Engineer: The target is a lipocalin-like domain-containing protein from the Bacteroidota/Chlorobiota group. Its sequence: MIFNLIISLIIITLNEDVEKENLVGNWERVCLENDALGFQISHCNFFGDREMFINEWNYIEMTYKNGERRFYDYSLDGDKLKIFHKYNEEVNTNITIDGDTLIIESKEIYNEMMNRKFEAEYNRVYFVRDN

The starting design is a 71-residue minibinder: KIIVELDPDDDVGDDYGLNNPNFLRAVLKRLRKQAAEAIKNGDFETAAEIIKHIEKVKELLAEVIEFLEKQ

Co-folded model of the target and the binder:
């Protein structure tokens, strides 16, 4: 009885985990949505403005349209992706992988240039696997 | 509900466009069009809400420009 209840509670509290092997690879940014300015902004169906390489040694390499590259450490725990930025800022996200689509969600946007956080009710970034 | 949809060719820049003056200007252009349409349709409550957002985006744009000039 008690053992079954503990197993049931574990099952109920578990969310869909993301396996690191599915996260590793090359991704292309195609869409973003947020309300960080106090109203809904959508910018979708763009390609090639941002490439993201995620490796198995907890590094993310972002390559920008102008050829600039930025590197971030990350940690993955279940569906929670923590990204480490400059100034000891941590951005906590939830991720979903649906086929070749990676969705990264958070309630904040960190602007490294200004060292400033913008709070949002939602912030979603969509990537497609670069095959 | 206020929704701004940007064209695929609009420059987003770094960090979701929030530090890109061209992105913020594109947002302002669309907000101004929406405010004008709301006024044309007699929806003054919506127009007033959009104008408040316009002023806040203008403040952010001024802050970003000042920050870039100090770089």
């Amino acid at each position: 009885m008690i053992f079954n209840l503990i197993i049931s509670l574990i099952i109920i509290t578990l969310n869909e985990d993301v396996e690191k092997e599915n996260l590793v690879g090359n991704w292309e940014r195609v869409c973003l949505e947020n309300d960080a300015l106090g109203f809904q902004i959508s910018h979708c169906n763009f390609f090639g403005d941002r490439e993201m390489f995620i490796n198995e040694w907890n590094y993310i390499e972002m390559t920008y349209k102008n050829g600039e590259r930025r590197f971030y450490d990350y940690s993955l725990d279940g569906d929670k992706l923590k990204i480490f930025h400059k100034y000891n800022e941590e951005v906590n996200t939830n991720i979903t992988i649906d086929g070749d689509t990676l969705i990264i969600e958070s309630k904040e946007i960190y602007n490294e240039m200004m060292n400033r956080k913008f709070e949002a009710e939602y912030n979603r970034v969509y990537f497609v696997r670069d095959n | 509900k206020i929704i701004v949809e940007l064209d695929p060719d609009d420059d987003v820049g770094d960090d979701y466009g929030l530090n890109n003056p061209n992105f913020l200007r594109a947002v302002l252009k669309r907000l101004r069009k929406q405010a004008a349409e709301a006024i044309k349709n007699g929806d003054f409550e919506t127009a007033a809400e959009i104008i408040k957002h316009i002023e806040k985006v203008k403040e952010l744009l001024a802050e970003v420009i000042e920050f870039l000039e100090k770089q």

Where does it sit?

Analyst: The binder's first strand pairs with the target's strand at Gln40 and Ser42, and the following loop passes over target His43. Its two helices cover target Phe39, and the second reaches on to Met113, Met114, Arg116 and Phe118. Every structure here is computed, and every gain, loss or unchanged result is an estimate rather than a measurement.

Engineer: What does leucine 60 to methionine do to the binder's affinity?

Analyst: Lowers it, by prediction. In the second helix, Leu60 rests against target Phe118. Methionine meets Leu37 instead, and binder Glu63 loses touch with target Met114. The compact, branched leucine may fill this hydrophobic spot better than a flexible chain.

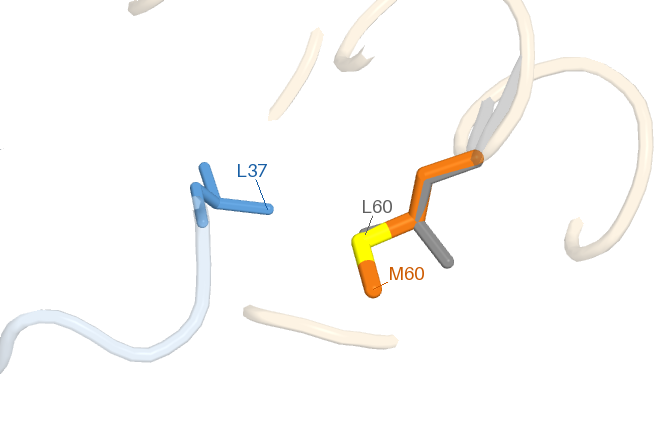
Leucine 60 to methionine beside Leu37, with the old binder overlaid on the new pose, the old side chain gray, the new one orange and target residues blue. Dashes in these pictures mark polar contacts in a single prediction; the description keeps to bonds found in a majority of the models.

Engineer: Any binding penalty from aspartate 10 to phenylalanine, histidine 53 to glutamine and glutamate 63 to serine together?

Analyst: Yes, a large predicted penalty. Asp10 in the loop hydrogen-bonds to the backbone at target His43. In the second helix, His53 covers target Gly38 and Phe39, and Glu63 forms a salt bridge with Arg116. The mutant cannot be placed reliably, so its contacts are unknown and no single substitution takes the blame.

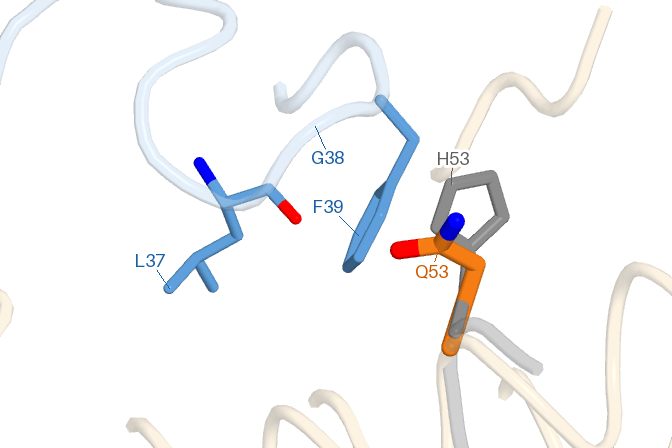
Histidine 53 to glutamine, with target Leu37, Gly38 and Phe39.

Engineer: I'm thinking about leucine 18 to isoleucine. Worth it?

Analyst: Probably not; binding is predicted to fall. This loop residue nestles among target Leu37, Ile109 and Phe118. Isoleucine keeps all three and adds Ala36, but binder Gly13 loses its hydrogen bond to target Arg50, and binder Val64 leaves Met114. Branching nearer the backbone may shift the loop.

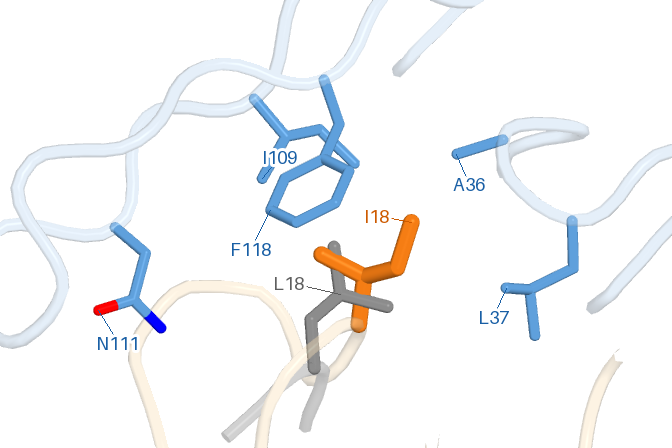
Leucine 18 to isoleucine among target Ala36, Leu37, Ile109 and Phe118.

Engineer: Characterise the combined effect of isoleucine 2 to alanine, glutamate 5 to isoleucine and aspartate 10 to glutamate.

Analyst: Unfavourable: predicted binding suffers. On the strand, Ala2 keeps the backbone pairing with target Gln40 but no longer reaches Phe39, while position 5 only grazes Ser42 either way. In the loop, Glu10 gives up the hydrogen bond to target His43. Either loss could matter.

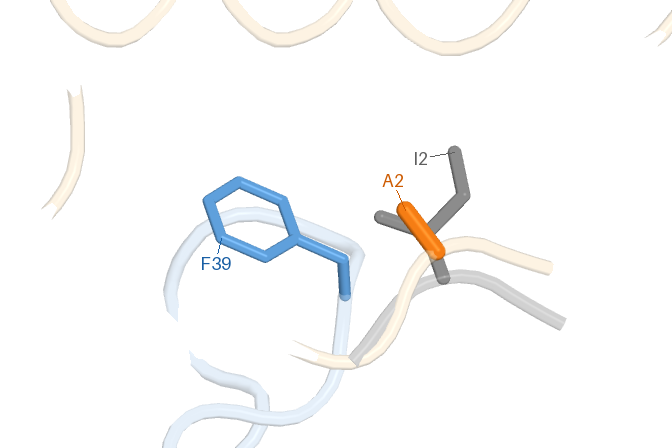
Isoleucine 2 to alanine beside target Phe39.

Engineer: Would aspartate 15 to methionine be a gain or a loss?

Analyst: A predicted loss. Asp15, in the loop, has no lasting partner on the target, and methionine merely brushes Tyr64 and Arg70. The contacts leave the drop unexplained, though an exposed hydrophobic side chain generally offers little.

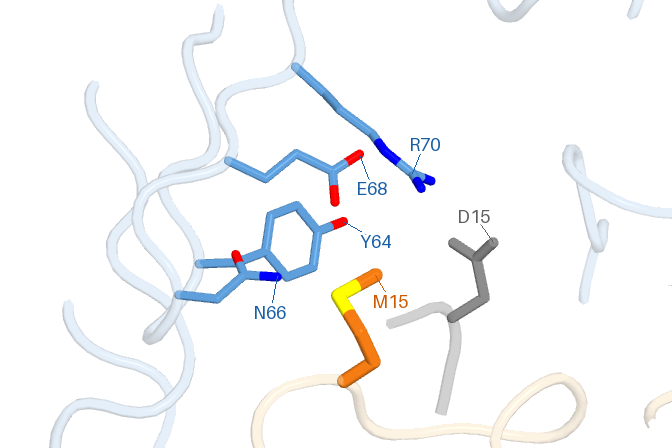
Aspartate 15 to methionine, overlaid near target Tyr64 and Arg70.

Engineer: Does binding survive leucine 31 to valine intact?

Analyst: No, it weakens sharply in the prediction. Both residues touch target Phe39 from the first helix. With the shorter valine, however, binder Val27 moves from Phe39 to Leu37, and binder Phe23 loses target Ile41. Leucine's reach seems to keep the whole helix seated.

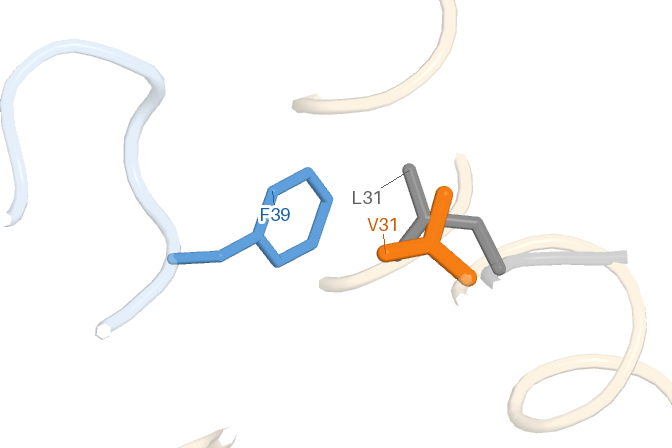
Leucine 31 to valine against target Phe39.

Engineer: What do isoleucine 2 to glutamine, glutamate 5 to aspartate and tyrosine 16 to phenylalanine do to affinity?

Analyst: They lower it steeply, as modelled. The two strand positions keep their contacts, though a polar glutamine now lies against target Phe39. In the loop, Tyr16 touches target Ile109 and Val125, whereas phenylalanine, lacking the hydroxyl, moves to Arg29, Leu32 and His43. The loop rearranges, but which substitution costs most is unclear.

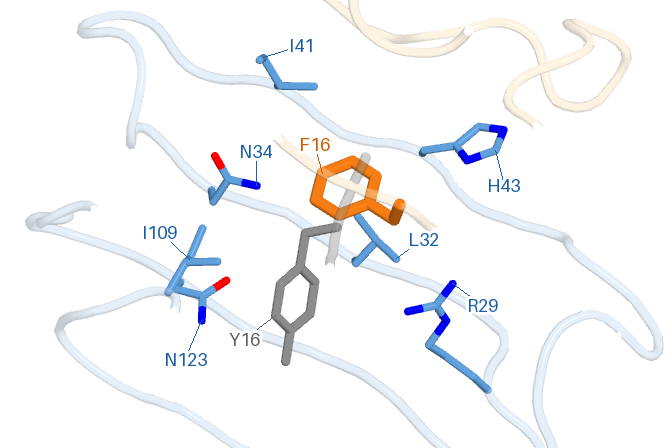
Tyrosine 16 to phenylalanine, with target Arg29, Leu32, His43 and Ile109.

Engineer: Any penalty from proline 8 to glutamine?

Analyst: None predicted, and no bonus either. Pro8, early in the loop, leans on target Asn45; glutamine skims His43, Asn45 and Phe46. Close packing here appears dispensable. The working design is still the starting one.

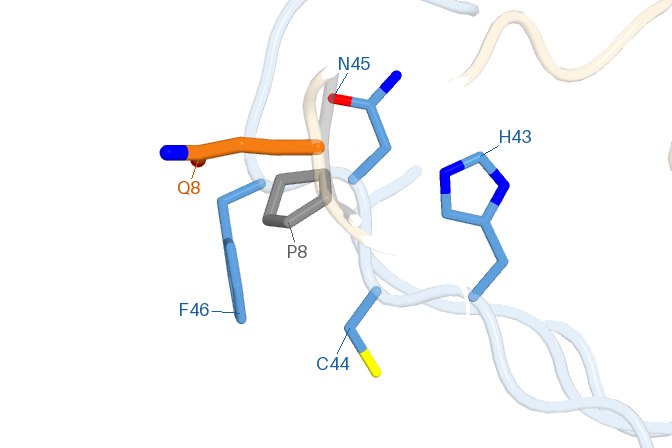
Proline 8 to glutamine near target His43, Asn45 and Phe46.

Engineer: Is aspartate 7 to serine worth making?

Analyst: Probably, yes. A gain in binding is predicted, and Ser7 enters the working design. Either residue, just past the strand, makes a backbone hydrogen bond with target His43, and binder Gly13 actually loses its bond to Arg50. The contacts don't account for the gain; removing a charge from a very acidic loop might.

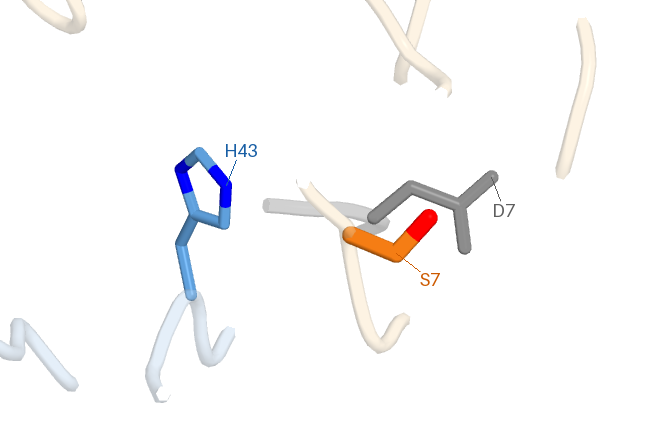
Aspartate 7 to serine beside target His43.

Engineer: Characterise leucine 6 to methionine, tyrosine 16 to phenylalanine and leucine 18 to glutamate together.

Analyst: Strongly unfavourable: predicted binding suffers badly. Met6 preserves the strand's contacts with target Ser42 and His43. Tyr16, which lies on target Leu32 in the working design, gives way to a phenylalanine that hardly engages. Glu18 abandons target Leu37 and Phe118 for Ile109 and a backbone bond with Asn111. A charge in that hydrophobic patch is a plausible culprit, though it isn't tested alone.

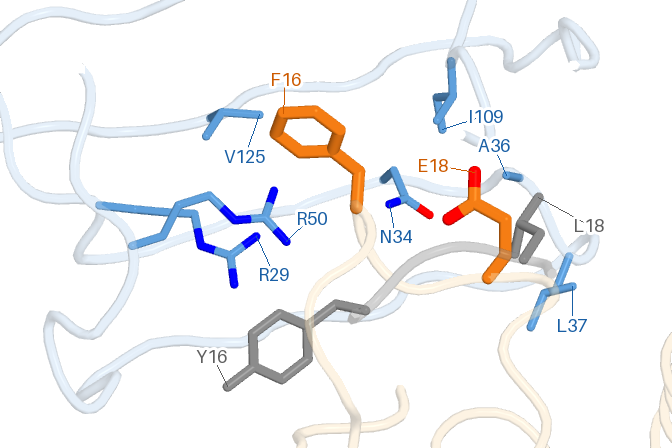
Tyrosine 16 to phenylalanine and leucine 18 to glutamate, overlaid near target Leu37 and Ile109.

Engineer: Would glutamate 63 to arginine be a gain or a loss?

Analyst: A loss, by prediction. The salt bridge from the second helix to target Arg116 disappears, and Arg63 finds no stable partner. Reversing the charge probably turns attraction into repulsion.

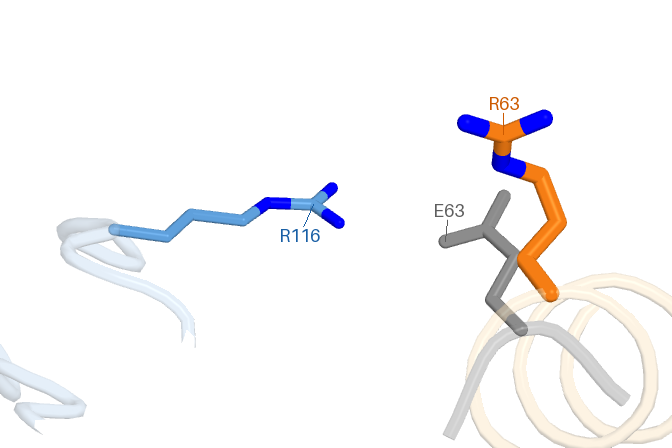
Glutamate 63 to arginine near target Arg116.

Engineer: Does binding survive serine 7 back to aspartate, valine 64 to isoleucine and phenylalanine 67 to glutamate?

Analyst: No, it is predicted to weaken greatly. Asp7 keeps the bond to target His43 but undoes the earlier gain. Late in the second helix, Ile64 adds target Met113 to its Met114 contact, while Glu67 retains only Met113 where phenylalanine covers both. Methionines generally suit an aromatic ring better than a carboxylate, which may add to the cost.

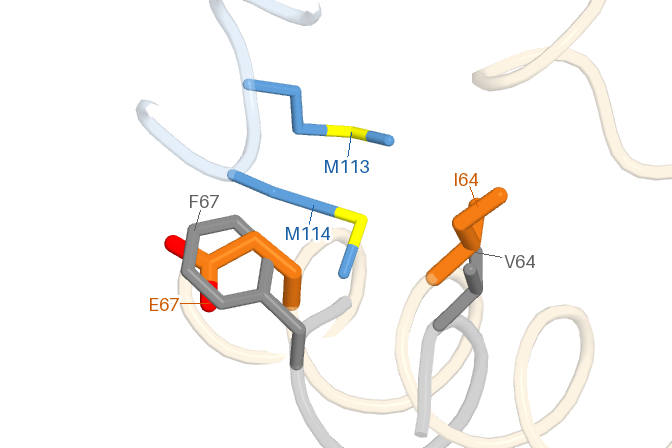
Valine 64 to isoleucine and phenylalanine 67 to glutamate, with target Met113 and Met114.

Engineer: What does leucine 6 to histidine do to affinity?

Analyst: Lowers it a great deal, in the prediction. Histidine still touches target His43, but the backbone hydrogen bond to Ser42 is gone. The polar ring apparently unsettles the end of the strand pairing, so a side chain can matter to a bond it doesn't itself make.

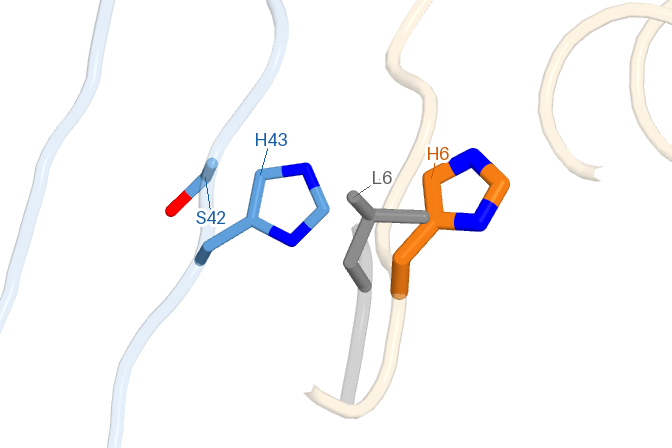
Leucine 6 to histidine beside target Ser42 and His43.

Engineer: Any penalty from proline 8 to threonine?

Analyst: Yes, a predicted penalty. In the working design, proline only grazes target His43 and Asn45, while threonine settles against Phe46. Since glutamine is tolerated here, losing proline's rigidity cannot be the whole explanation.

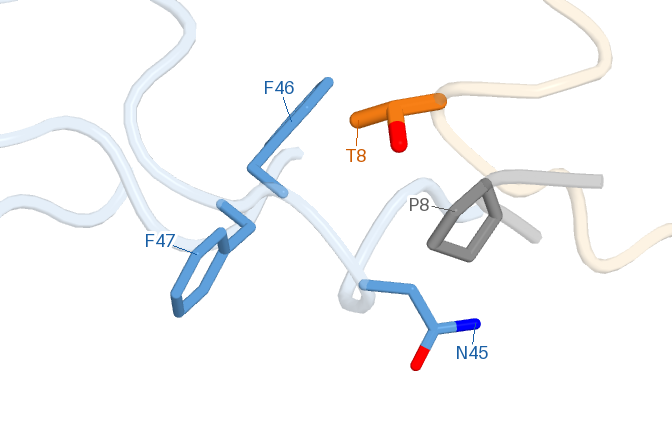
Proline 8 to threonine, overlaid near target Asn45 and Phe46.

Engineer: I'm considering isoleucine 2 to leucine, leucine 6 to arginine and leucine 24 to methionine. Worth it?

Analyst: Probably not; binding is predicted to fall a long way, and no trustworthy pose emerges. Ile2 and Leu6 hold the two ends of the strand pairing, whereas Leu24 in the first helix scarcely reaches target Leu37. Given the histidine result, I suspect Arg6, but this mutant cannot establish that.

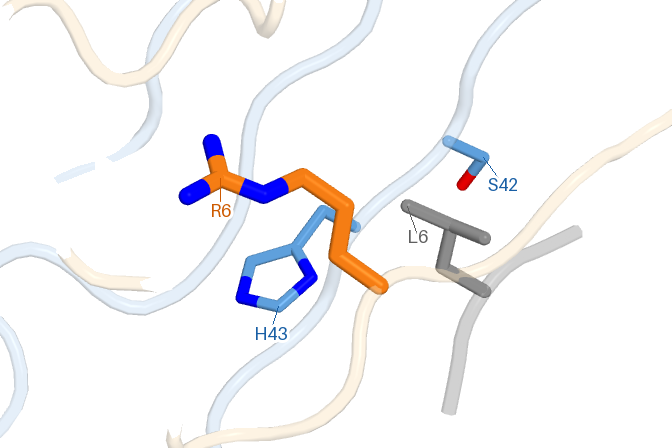
Leucine 6 to arginine, with target Ser42 and His43.

Engineer: Characterise phenylalanine 23 to threonine, leucine 24 to phenylalanine and leucine 68 to phenylalanine together.

Analyst: Very unfavourable for predicted binding. In the first helix, Thr23 loses phenylalanine's hold on target Ile41, although Phe24 makes firmer contact with Leu37. At the end of the second helix, position 68 stays on target Met113, but binder Asn19 leaves Asn111 and Met113. Shrinking residue 23 may leave a gap that the added rings cannot make up for.

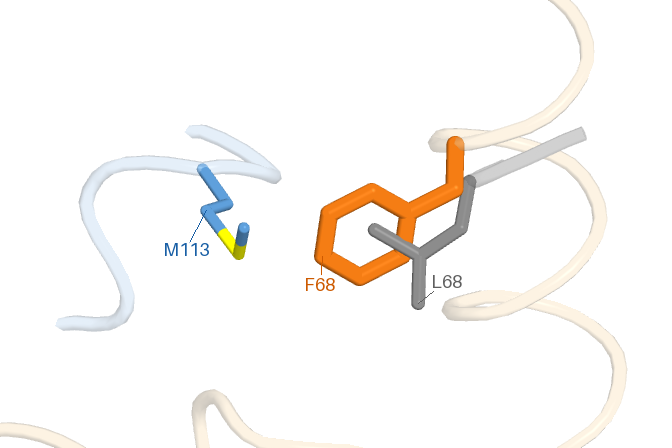
Leucine 68 to phenylalanine beside target Met113.

Engineer: Would proline 8 to leucine be a gain or a loss?

Analyst: A predicted loss, even though leucine lies more closely against target Asn45 and Phe46. Both leucine and threonine press on Phe46, while the tolerated glutamine only skims it. Perhaps leaning on that ring displaces the loop.

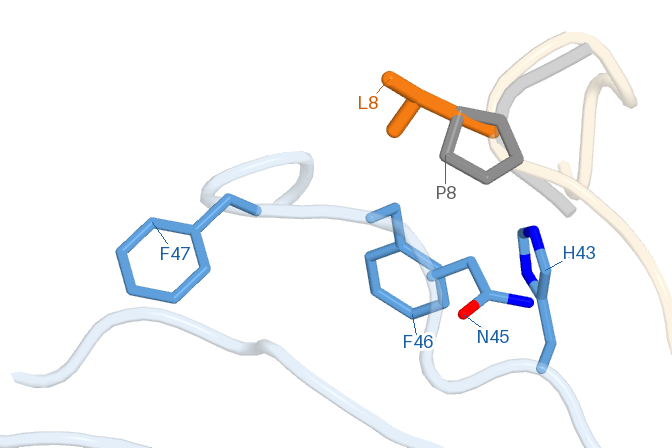
Proline 8 to leucine near target His43, Asn45 and Phe46.

Engineer: Does binding survive phenylalanine 23 to tryptophan intact?

Analyst: Yes, and it is predicted to improve, so Trp23 joins Ser7 in the working design. Tryptophan keeps the first helix against target Ile41 and adds a hydrogen bond to His43. Its indole offers both a broad hydrophobic face and an NH donor, which likely suits this pair of neighbours.

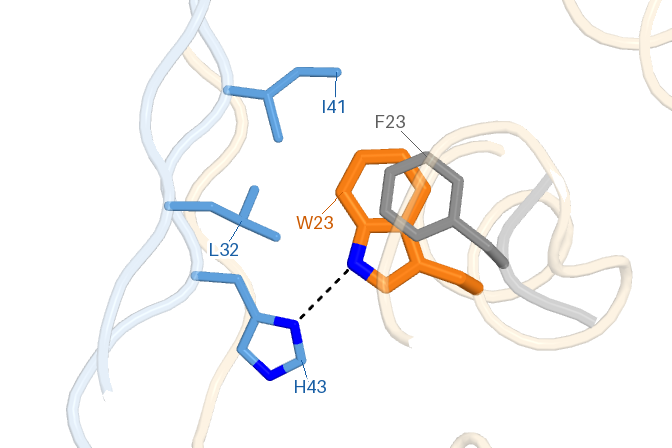
Phenylalanine 23 to tryptophan, with target Leu32, Ile41 and His43.

Engineer: What do valine 12 to phenylalanine, aspartate 14 to asparagine and histidine 53 to alanine do to affinity?

Analyst: They raise it, by prediction, and all three are kept. In the loop, Phe12 rests on target His43, which valine only grazes. Asp14 simply touches target Lys65, whereas asparagine hydrogen-bonds to the backbone of Lys65 and Asn66. Ala53 gives up target Gly38 but keeps Phe39, perhaps letting the second helix settle, since binder Lys56 and Leu60 now reach Leu37. Binder Asp11 also gains a salt bridge to target Lys65. The credit belongs to the set.

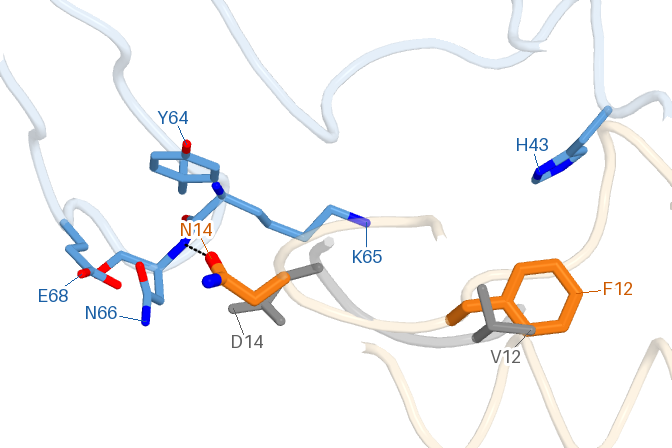
Valine 12 to phenylalanine and aspartate 14 to asparagine, with target His43, Lys65 and Asn66.

Engineer: Which design comes out best overall?

Analyst: That one, carrying Ser7, Phe12, Asn14, Trp23 and Ala53. It is predicted to bind far better than the start, and its interface is modelled with confidence. Its sequence: KIIVELSPDDDFGNDYGLNNPNWLRAVLKRLRKQAAEAIKNGDFETAAEIIKAIEKVKELLAEVIEFLEKQ

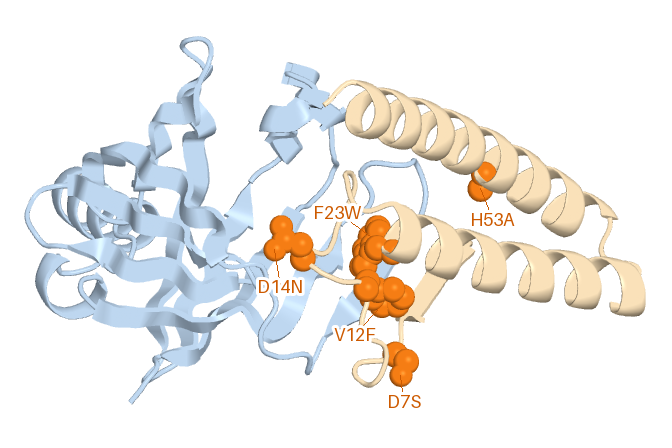
The final complex, with the target pale blue, the binder pale orange and the side chains that differ from the start as orange spheres.

Engineer: So what does this target want from a binder?

Analyst: The predictions favour a strand paired with target Gln40 and Ser42, with Leu6 securing its end. They favour hydrophobic cover for target Phe39 from binder Ile2, Val4, Val27, Leu31 and Val57, and leucines at 18 and 60 against target Leu37 and Phe118. Binder Phe67 and Leu68 cover the target's methionine patch, and an acid at 63 complements Arg116. Around target Ile41 and His43, they favour tryptophan at 23 and serine at 7, while Phe12, Asn14 and Ala53 are supported only as a group.

They disfavour shortening Leu31, reshaping Leu18 or Leu60, histidine at 6, methionine at 15, a positive charge at 63, and pressing position 8 onto target Phe46. Charges on the hydrophobic patches also look risky, though that evidence comes only from combined substitutions.